The binder covered a largely helical patch on an HTH gntR-type domain-containing protein from Saccharopolyspora. This surface offered positively charged arginine and lysine side chains, a short loop with exposed backbone, and methionine, proline and tyrosine residues to rest against.

The target sequence: MGLNPGDKRPAYQQVADNLRRMIVTGELAPGDQLPSISALREEYGISPMTARAAIKELSSAGLVVVRQGQGAFVLEGAAAKTDLTVDDLAELFQQLSSAVETLTQRVAEIEAKLPADQEKSEPQGRKRGR

The starting binder, an antibody Fv: VH: QVQLQHSGGGLEQPGGSLRISCAASGFRVSDHDMSWVRQAPGKGLQWVSTIYDLGNETHYADSVRGRFTVSRDTSKNMVYLQMNSLRVEDTALYYCVKQDPLNDFWGQGTLVTVSS VL: DIQMTQSPATLSVSPGETVTLSCRASQSIYYNLAWYRHKAGQAPMILVSGASTRASGAPARFSGSGYGTEFTLTITSLQSEDFAVYYCLQLNEYPFTFGQGTKVEVK

Folding the sequences together gives this model.
Amino acid sequence: MGLNPGDKRPAYQQVADNLRRMIVTGELAPGDQLPSISALREEYGISPMTARAAIKELSSAGLVVVRQGQGAFVLEGAAAKTDLTVDDLAELFQQLSSAVETLTQRVAEIEAKLPADQEKSEPQGRKRGR
Amino acid sequence: QVQLQHSGGGLEQPGGSLRISCAASGFRVSDHDMSWVRQAPGKGLQWVSTIYDLGNETHYADSVRGRFTVSRDTSKNMVYLQMNSLRVEDTALYYCVKQDPLNDFWGQGTLVTVSS
Amino acid sequence: DIQMTQSPATLSVSPGETVTLSCRASQSIYYNLAWYRHKAGQAPMILVSGASTRASGAPARFSGSGYGTEFTLTITSLQSEDFAVYYCLQLNEYPFTFGQGTKVEVK
Repeated sequence: MGLNPGDKRPAYQQVADNLRRMIVTGELAPGDQLPSISALREEYGISPMTARAAIKELSSAGLVVVRQGQGAFVLEGAAAKTDLTVDDLAELFQQLSSAVETLTQRVAEIEAKLPADQEKSEPQGRKRGR
Repeated sequence: QVQLQHSGGGLEQPGGSLRISCAASGFRVSDHDMSWVRQAPGKGLQWVSTIYDLGNETHYADSVRGRFTVSRDTSKNMVYLQMNSLRVEDTALYYCVKQDPLNDFWGQGTLVTVSS
Repeated sequence: DIQMTQSPATLSVSPGETVTLSCRASQSIYYNLAWYRHKAGQAPMILVSGASTRASGAPARFSGSGYGTEFTLTITSLQSEDFAVYYCLQLNEYPFTFGQGTKVEVK
């Protein structure tokens, strides 16, 4: 179930907004195919009409193109065509925070593997040539 | 103002054919799912068919599949239900319905009577 | 096909009472349920879509809830126009199917 219980907006708007956010944040890249109507129905627990209404909203906003029999596809430049919202910024910030946490852990692992050669090499702080 | 004007109802013999129509004003029939729902005398509501807002995809109740065809004419802003191989159990008041995700709008219906 | 079962079949109540109608689906339909009020001689009127979203134009005394297979419609402070037949409709998959109806009548 992908709908937010605390969100009072209609289901089709919530779905459209989630998909728009994936486009803006790069989770769905230009040329990528959106989830099928069946997949949207299963993920969000929505009717076929609601799923189609969400896709229609994205198409009307110029973010996707519907190709009959194949599905809906992200248009080139779609992320630039829509304004960032506070929720978009929050998602982008969460993505950045997760990446920083990952990098911090990897740096800590690297630092733990470094030898303590500096203590043995220069205990008095003298320069060494070579 | 949204309006749905019904026409084409009447009396037919079993095995006959009839086309009923729904003229829409205040919206374009191509922008919404359009459905037919019927109610037989003394019975509850039964969904009959839907034509999608985009393309020509159509769906039918099992009891009418292969006999009924839903269609639309976007230039006339009309929805049609072609009913072939009519049966006595198809006797009902037929409603045309404009469907949206949050709401819908129903016409007042047209009566189709099938009897010998 | 998904079978929708409404209960009770008939409910006799007085104006001003609060009533709760039930609708059960034979399999999960998630939130994909609408409620209708049908007065004799009039077209059905949608009251609730998506199990719990009141339709525009529907009086505030109507509220819906439910998910999966169990759904309810609550009518607070029942008015004279509420003596009618009520239907639930599943919109999860074709063919769409109505329940058999609940008749609400004056006591």

Residues are numbered sequentially along each chain, not by an antibody scheme. All structures and outcomes here were computed predictions, and none was tested by experiment.

At the start, the heavy chain's first two loops faced target R52 and K56, and its third lay against target P10 and Y12. The light chain covered the target loop from G45 to S47 and reached target R41. Each variant was built on and compared with the best design so far, called the reference, which was initially the starting Fv.

## Variant 1: light-chain 32

The first mutation was light-chain N to Y at position 32. The asparagine had hydrogen-bonded to the backbone of target G45 and S47 and rested against I46 and S47. Relative to the reference, the mutation made a far poorer predicted binder and was dropped. The variant could not be placed reliably on the target. A small amide can both donate and accept hydrogen bonds close to a backbone, which the bulky tyrosine probably could not reproduce.

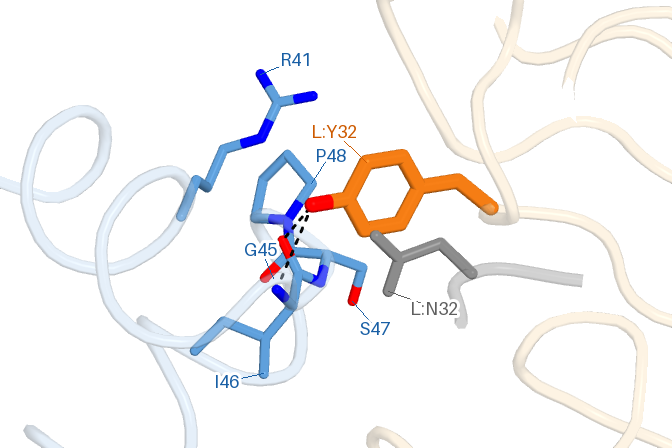
Light-chain N to Y at position 32 beside target R41 and G45 to P48, with the old side chain gray, the new one orange and target residues blue. In every panel, a dashed line is a polar contact in that particular model; the description keeps to bonds found in a majority of the models.

## Variant 2: heavy-chain 52

Heavy-chain Y to L at position 52 replaced a ring that had lain against target R52. When assessed, this variant underperformed the reference in predicted binding and was set aside. Its placement was uncertain, but leucine may have lost the attraction between an aromatic face and arginine's positive charge.

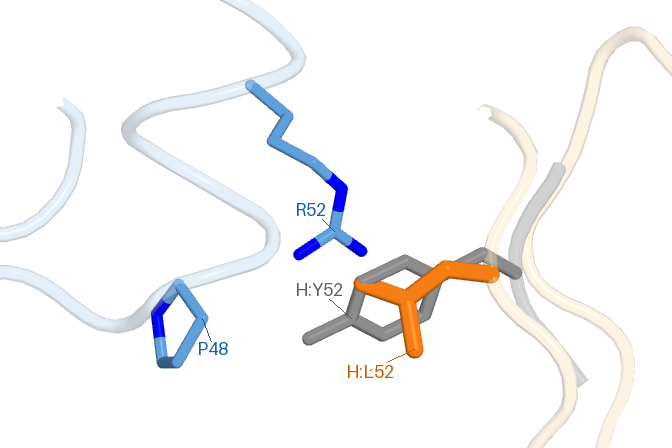
Heavy-chain Y to L at position 52, with target P48 and R52.

## Variant 3: heavy-chain 31 and light-chain 91

This variant combined heavy-chain D to L at position 31 with light-chain L to K at position 91. The aspartate's backbone had hydrogen-bonded to target K56, while the leucine had only grazed target S47 and P48. The pair was expected to weaken the complex greatly and was not kept. No dependable contacts emerged. Both mutations made the binder more positive, plausibly a drawback against this basic surface, but neither could be blamed alone.

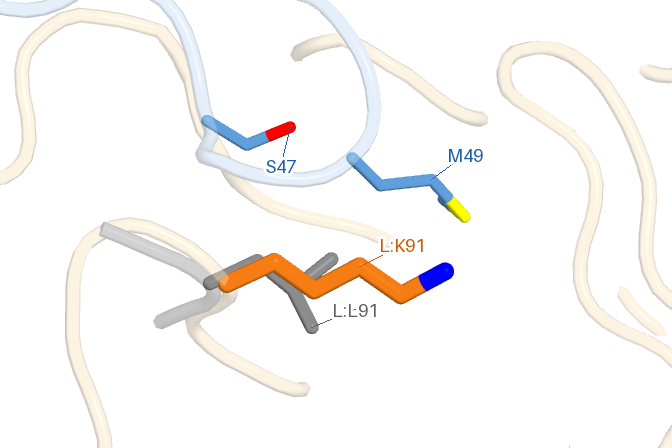
Light-chain L to K at position 91, with target S47 and M49.

## Variant 4: heavy-chain 52

Heavy-chain Y to K at position 52 again removed the ring beside target R52. Introducing lysine sharply lowered predicted binding, so tyrosine stayed. The model settled on no convincing arrangement, and repulsion between lysine and the target arginine was a likely cause.

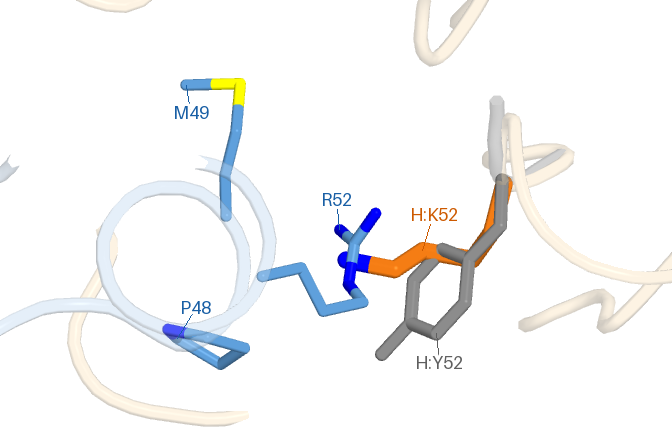
Heavy-chain Y to K at position 52, overlaid on the reference pose, with target P48, M49 and R52.

## Variant 5: light-chain 32

Light-chain N to D at position 32 exchanged the amide bonded to target G45 and S47 for an acid of similar shape. If it were made, the prediction indicated, binding would probably be severely compromised, and it was discarded. The bound geometry was unresolved. Charged aspartate cannot donate a side-chain hydrogen bond to a backbone carbonyl, which suggested that matching the size was not enough.

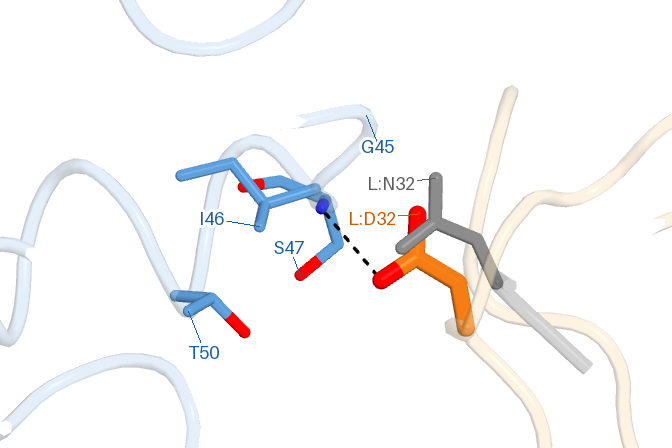
Light-chain N to D at position 32, with target G45, I46, S47 and T50.

## Variant 6: light-chain 32

Light-chain N to H at position 32 put a polar ring where the amide had gripped the target loop. The predicted effect on binding was highly detrimental, and the reference stood. No trustworthy pose resulted. Histidine can donate and accept hydrogen bonds, but its ring probably held those atoms at unsuitable distances or angles.

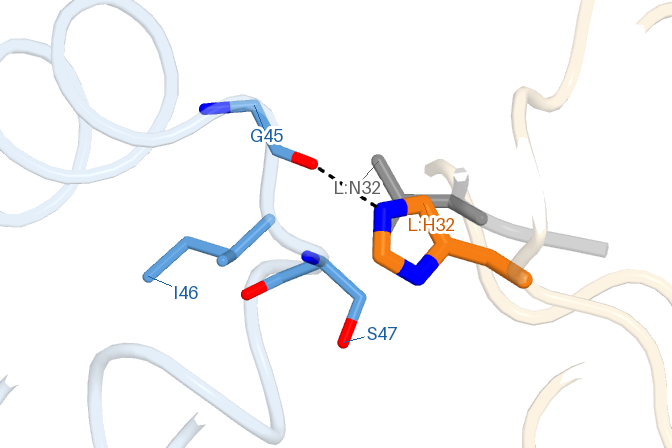
Light-chain N to H at position 32, with target G45, I46 and S47.

## Variant 7: heavy-chain 101 and light-chain 32

Heavy-chain P to V at position 101 came with light-chain N to W at position 32. The proline had leaned on target Y12, and the asparagine had held the target loop. Compared with the reference, the pair gave a much poorer modelled binder and was rejected. Its contacts could not be read with confidence. Given the earlier variants, losing the asparagine could have sufficed, so the valine's effect remained unknown.

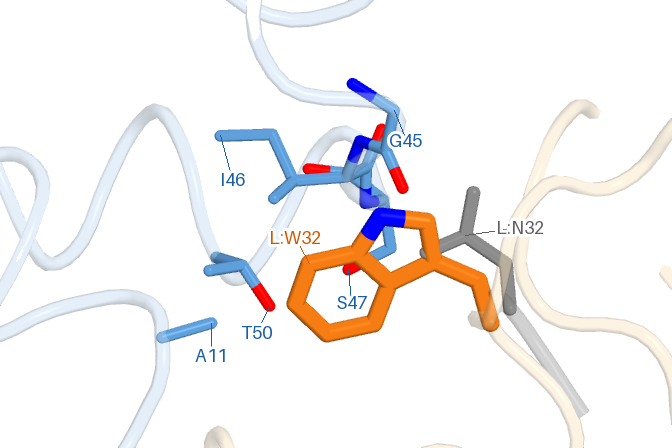
Light-chain N to W at position 32, overlaid on the reference pose, with target A11, G45 to S47 and T50.

## Variant 8: heavy-chain 102 and light-chain 31

The mutations were heavy-chain L to E at position 102 and light-chain Y to K at position 31. The leucine had sat against target P10 and Y12, and the tyrosine had brushed target G45. On assessment, the variant outperformed the reference in predicted binding, and both mutations were carried forward.

The glutamate kept only the contact with target P10, and the lysine found no stable partner. Light-chain Y94 gained a hydrogen bond to target R52, while heavy-chain D53 lost its salt bridge to that arginine. These contacts did not clearly explain the gain, and neither mutation could be credited separately.

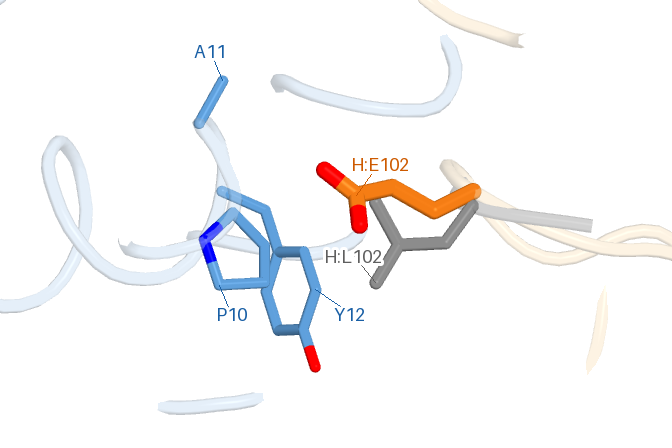
Heavy-chain L to E at position 102, with target P10, A11 and Y12.

## Variant 9: heavy-chain 52

Heavy-chain Y to E at position 52 put an acid where the ring had met target R52. This mutation was expected to strengthen the complex, and the variant became the reference.

The glutamate still lay along target R52 and added a salt bridge to it. Heavy-chain D53 regained its own bridge to that arginine, light-chain Y94 lost its hydrogen bond there, and heavy-chain D33 settled against target M49. Charge complementarity offered a likely reading of the series: beside arginine, an acid did better than tyrosine, a plain hydrocarbon worse, and a base far worse.

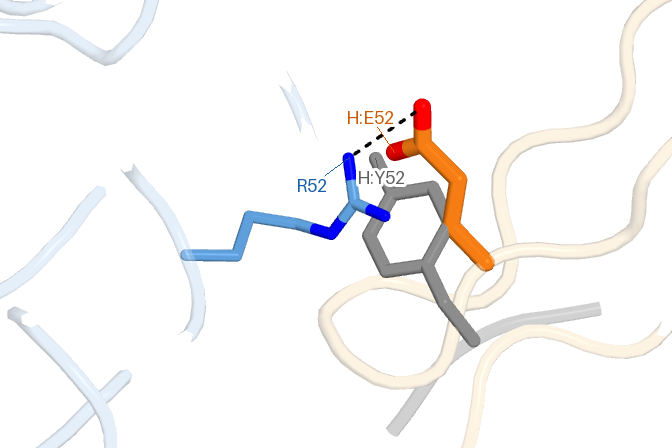
Heavy-chain Y to E at position 52, with target R52.

## Variant 10: heavy-chain 56

Heavy-chain N to G at position 56 changed a residue with no lasting target contact. Introducing glycine raised predicted binding, and the mutation joined the reference. The glycine had no steady partner either, so contacts did not explain the result. Its backbone freedom may have helped the loop position heavy-chain E52 and D53.

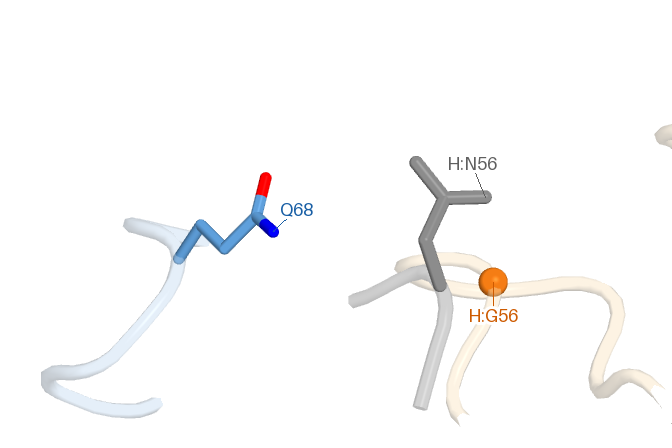
Heavy-chain N to G at position 56, with target Q68.

## Variant 11: heavy-chain 53 and 55

This variant paired heavy-chain D to W at position 53 with heavy-chain G to E at position 55. The aspartate had formed salt bridges with target R52 and K56, and the glycine had scarcely reached target Q68. Were both made, binding would probably be compromised, according to the model, so neither was kept.

The tryptophan lay against target R52 and K56, while the glutamate touched target Q68 and hydrogen-bonded to the backbone of G69. Among other shifts, contacts appeared with target V66 and A53, but heavy-chain D33 and Q99 left target M49. The new contacts apparently did not repay the lost salt bridges, although the mutations' separate effects were unresolved.

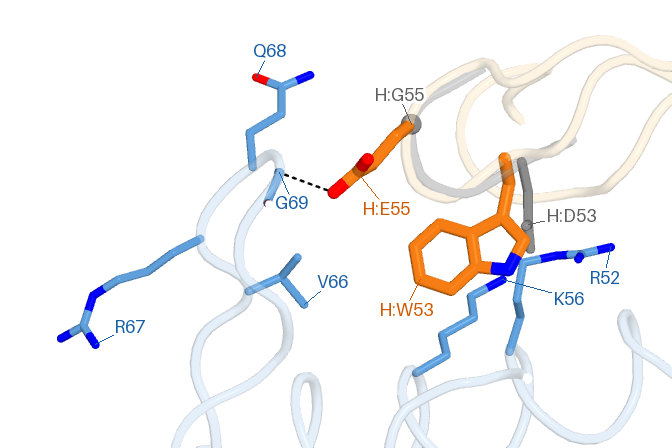
Heavy-chain D to W at position 53 and G to E at position 55, with target R52, K56 and V66 to G69.

## Variant 12: heavy-chain 53

Heavy-chain D to S at position 53 removed the acid bridging target R52 and K56, this time as a single mutation. Its computed effect on binding was detrimental, and aspartate was retained. Serine only skimmed those two residues, and heavy-chain L54 picked up a contact with target I55. Since serine was unlikely to crowd the site, the missing charge was the probable cause.

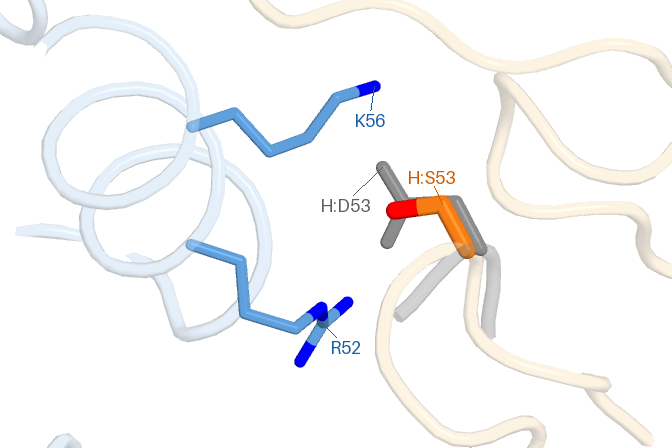
Heavy-chain D to S at position 53, with target R52 and K56.

## Variant 13: light-chain 92

Light-chain N to A at position 92 trimmed a residue whose backbone had hydrogen-bonded to target R41. Relative to the reference, it gave a roughly equivalent predicted binder and was not adopted. Alanine made the same bond, presumably because a main-chain contact depended little on the attached side chain.

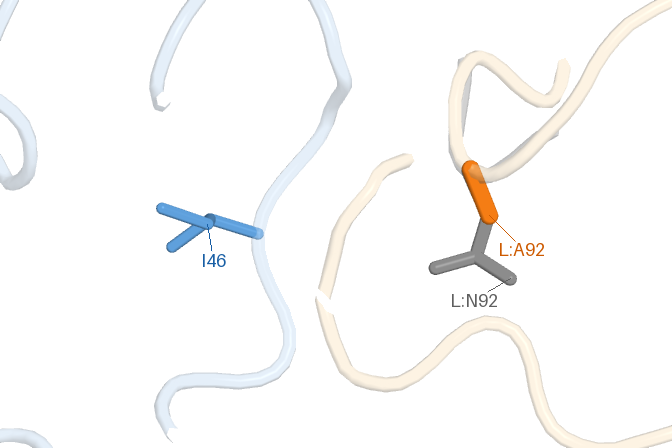
Light-chain N to A at position 92, with target I46.

## Variant 14: heavy-chain 53

Heavy-chain D to V at position 53 swapped the acidic partner of target R52 and K56 for a branched hydrocarbon. This variant was predicted to underperform the reference by a wide margin and was dropped.

Valine touched both target residues without pairing with their charges. Heavy-chain D31 traded its backbone hydrogen bond to target K56 for a salt bridge, and heavy-chain D33 lost contact with target M49. A nonpolar group shielding those charges from water may have cost more than the small, polar serine did.

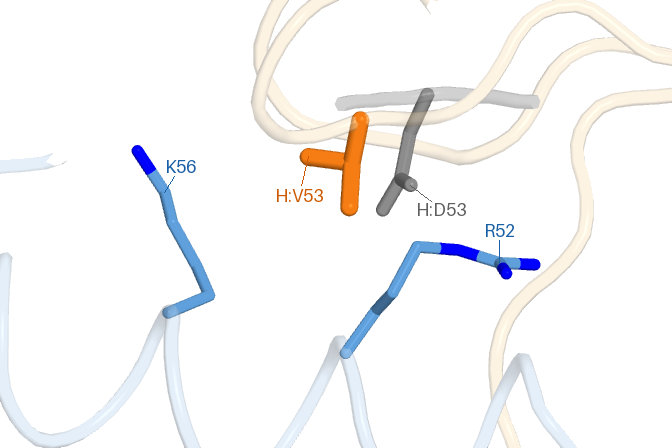
Heavy-chain D to V at position 53, with target R52 and K56.

## Variant 15: heavy-chain 53 and 102

Heavy-chain D to E at position 53 accompanied heavy-chain E to I at position 102. The aspartate had bridged target R52 and K56, and the outgoing glutamate had rested on target P10. Together they were expected to weaken the complex markedly, and the reference was unchanged. No reliable complex was obtained. The longer acid may have fitted poorly, or the charge at heavy-chain position 102 may have mattered, but this variant could not distinguish the two.

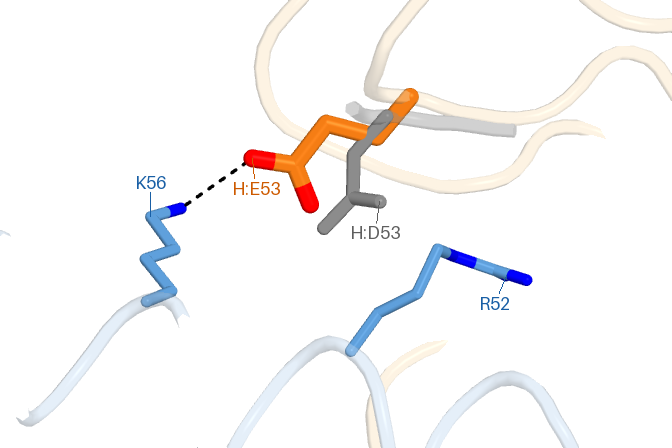
Heavy-chain D to E at position 53, with target R52 and K56.

## Variant 16: heavy-chain 102 and light-chain 30

Heavy-chain E to Q at position 102 was combined with light-chain Y to S at position 30. The glutamate had contacted target P10, and the tyrosine had covered target G45. Introducing both lowered predicted binding steeply, and neither was carried forward.

Glutamine still touched target P10, and serine kept the contact with target G45 while adding a hydrogen bond to its backbone, so the contacts did not account for the drop. The lost charge, the lost aromatic surface or both could have been responsible.

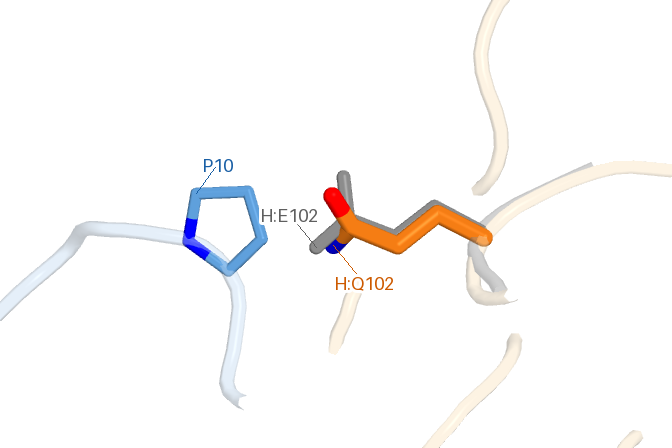
Heavy-chain E to Q at position 102, with target P10.

## The resulting design

The best design was variant 10, a far better predicted binder than the start, with an interface modelled at moderate confidence. It carried heavy-chain Y to E at position 52, N to G at position 56 and L to E at position 102, plus light-chain Y to K at position 31.

Its sequence: VH: QVQLQHSGGGLEQPGGSLRISCAASGFRVSDHDMSWVRQAPGKGLQWVSTIEDLGGETHYADSVRGRFTVSRDTSKNMVYLQMNSLRVEDTALYYCVKQDPENDFWGQGTLVTVSS VL: DIQMTQSPATLSVSPGETVTLSCRASQSIYKNLAWYRHKAGQAPMILVSGASTRASGAPARFSGSGYGTEFTLTITSLQSEDFAVYYCLQLNEYPFTFGQGTKVEVK

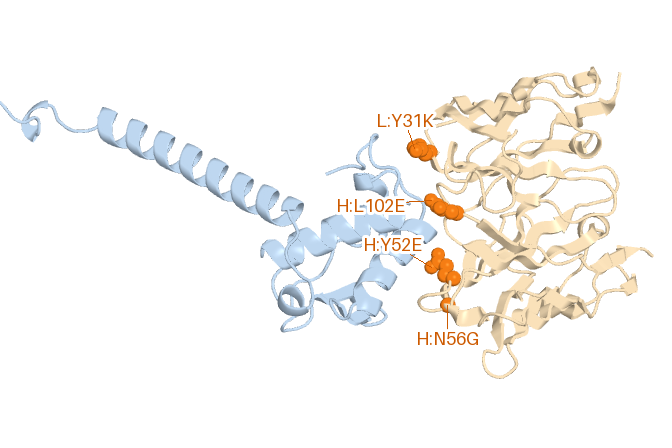
The whole final complex, with the target pale blue, the binder pale orange and the side chains that differ from the start as orange spheres.

## What the target wanted

The predictions favored an acidic cluster facing target R52 and K56, formed by heavy-chain D33, E52 and D53, although D33 was never varied. They also favored asparagine at light-chain position 32, bonded to the backbone of target G45 and S47. Glycine helped at heavy-chain position 56, and light-chain position 92 tolerated alanine. Heavy-chain D31, P101 and E102 and light-chain Y30 completed much of the interface, but were changed only in pairs, so their individual needs stayed uncertain.

The predictions argued against leucine or lysine at heavy-chain position 52, uncharged residues at heavy-chain position 53, and rings or an acid at light-chain position 32. Above all, they favored pairing the target's positive charges with acids and meeting its exposed loop with a small amide.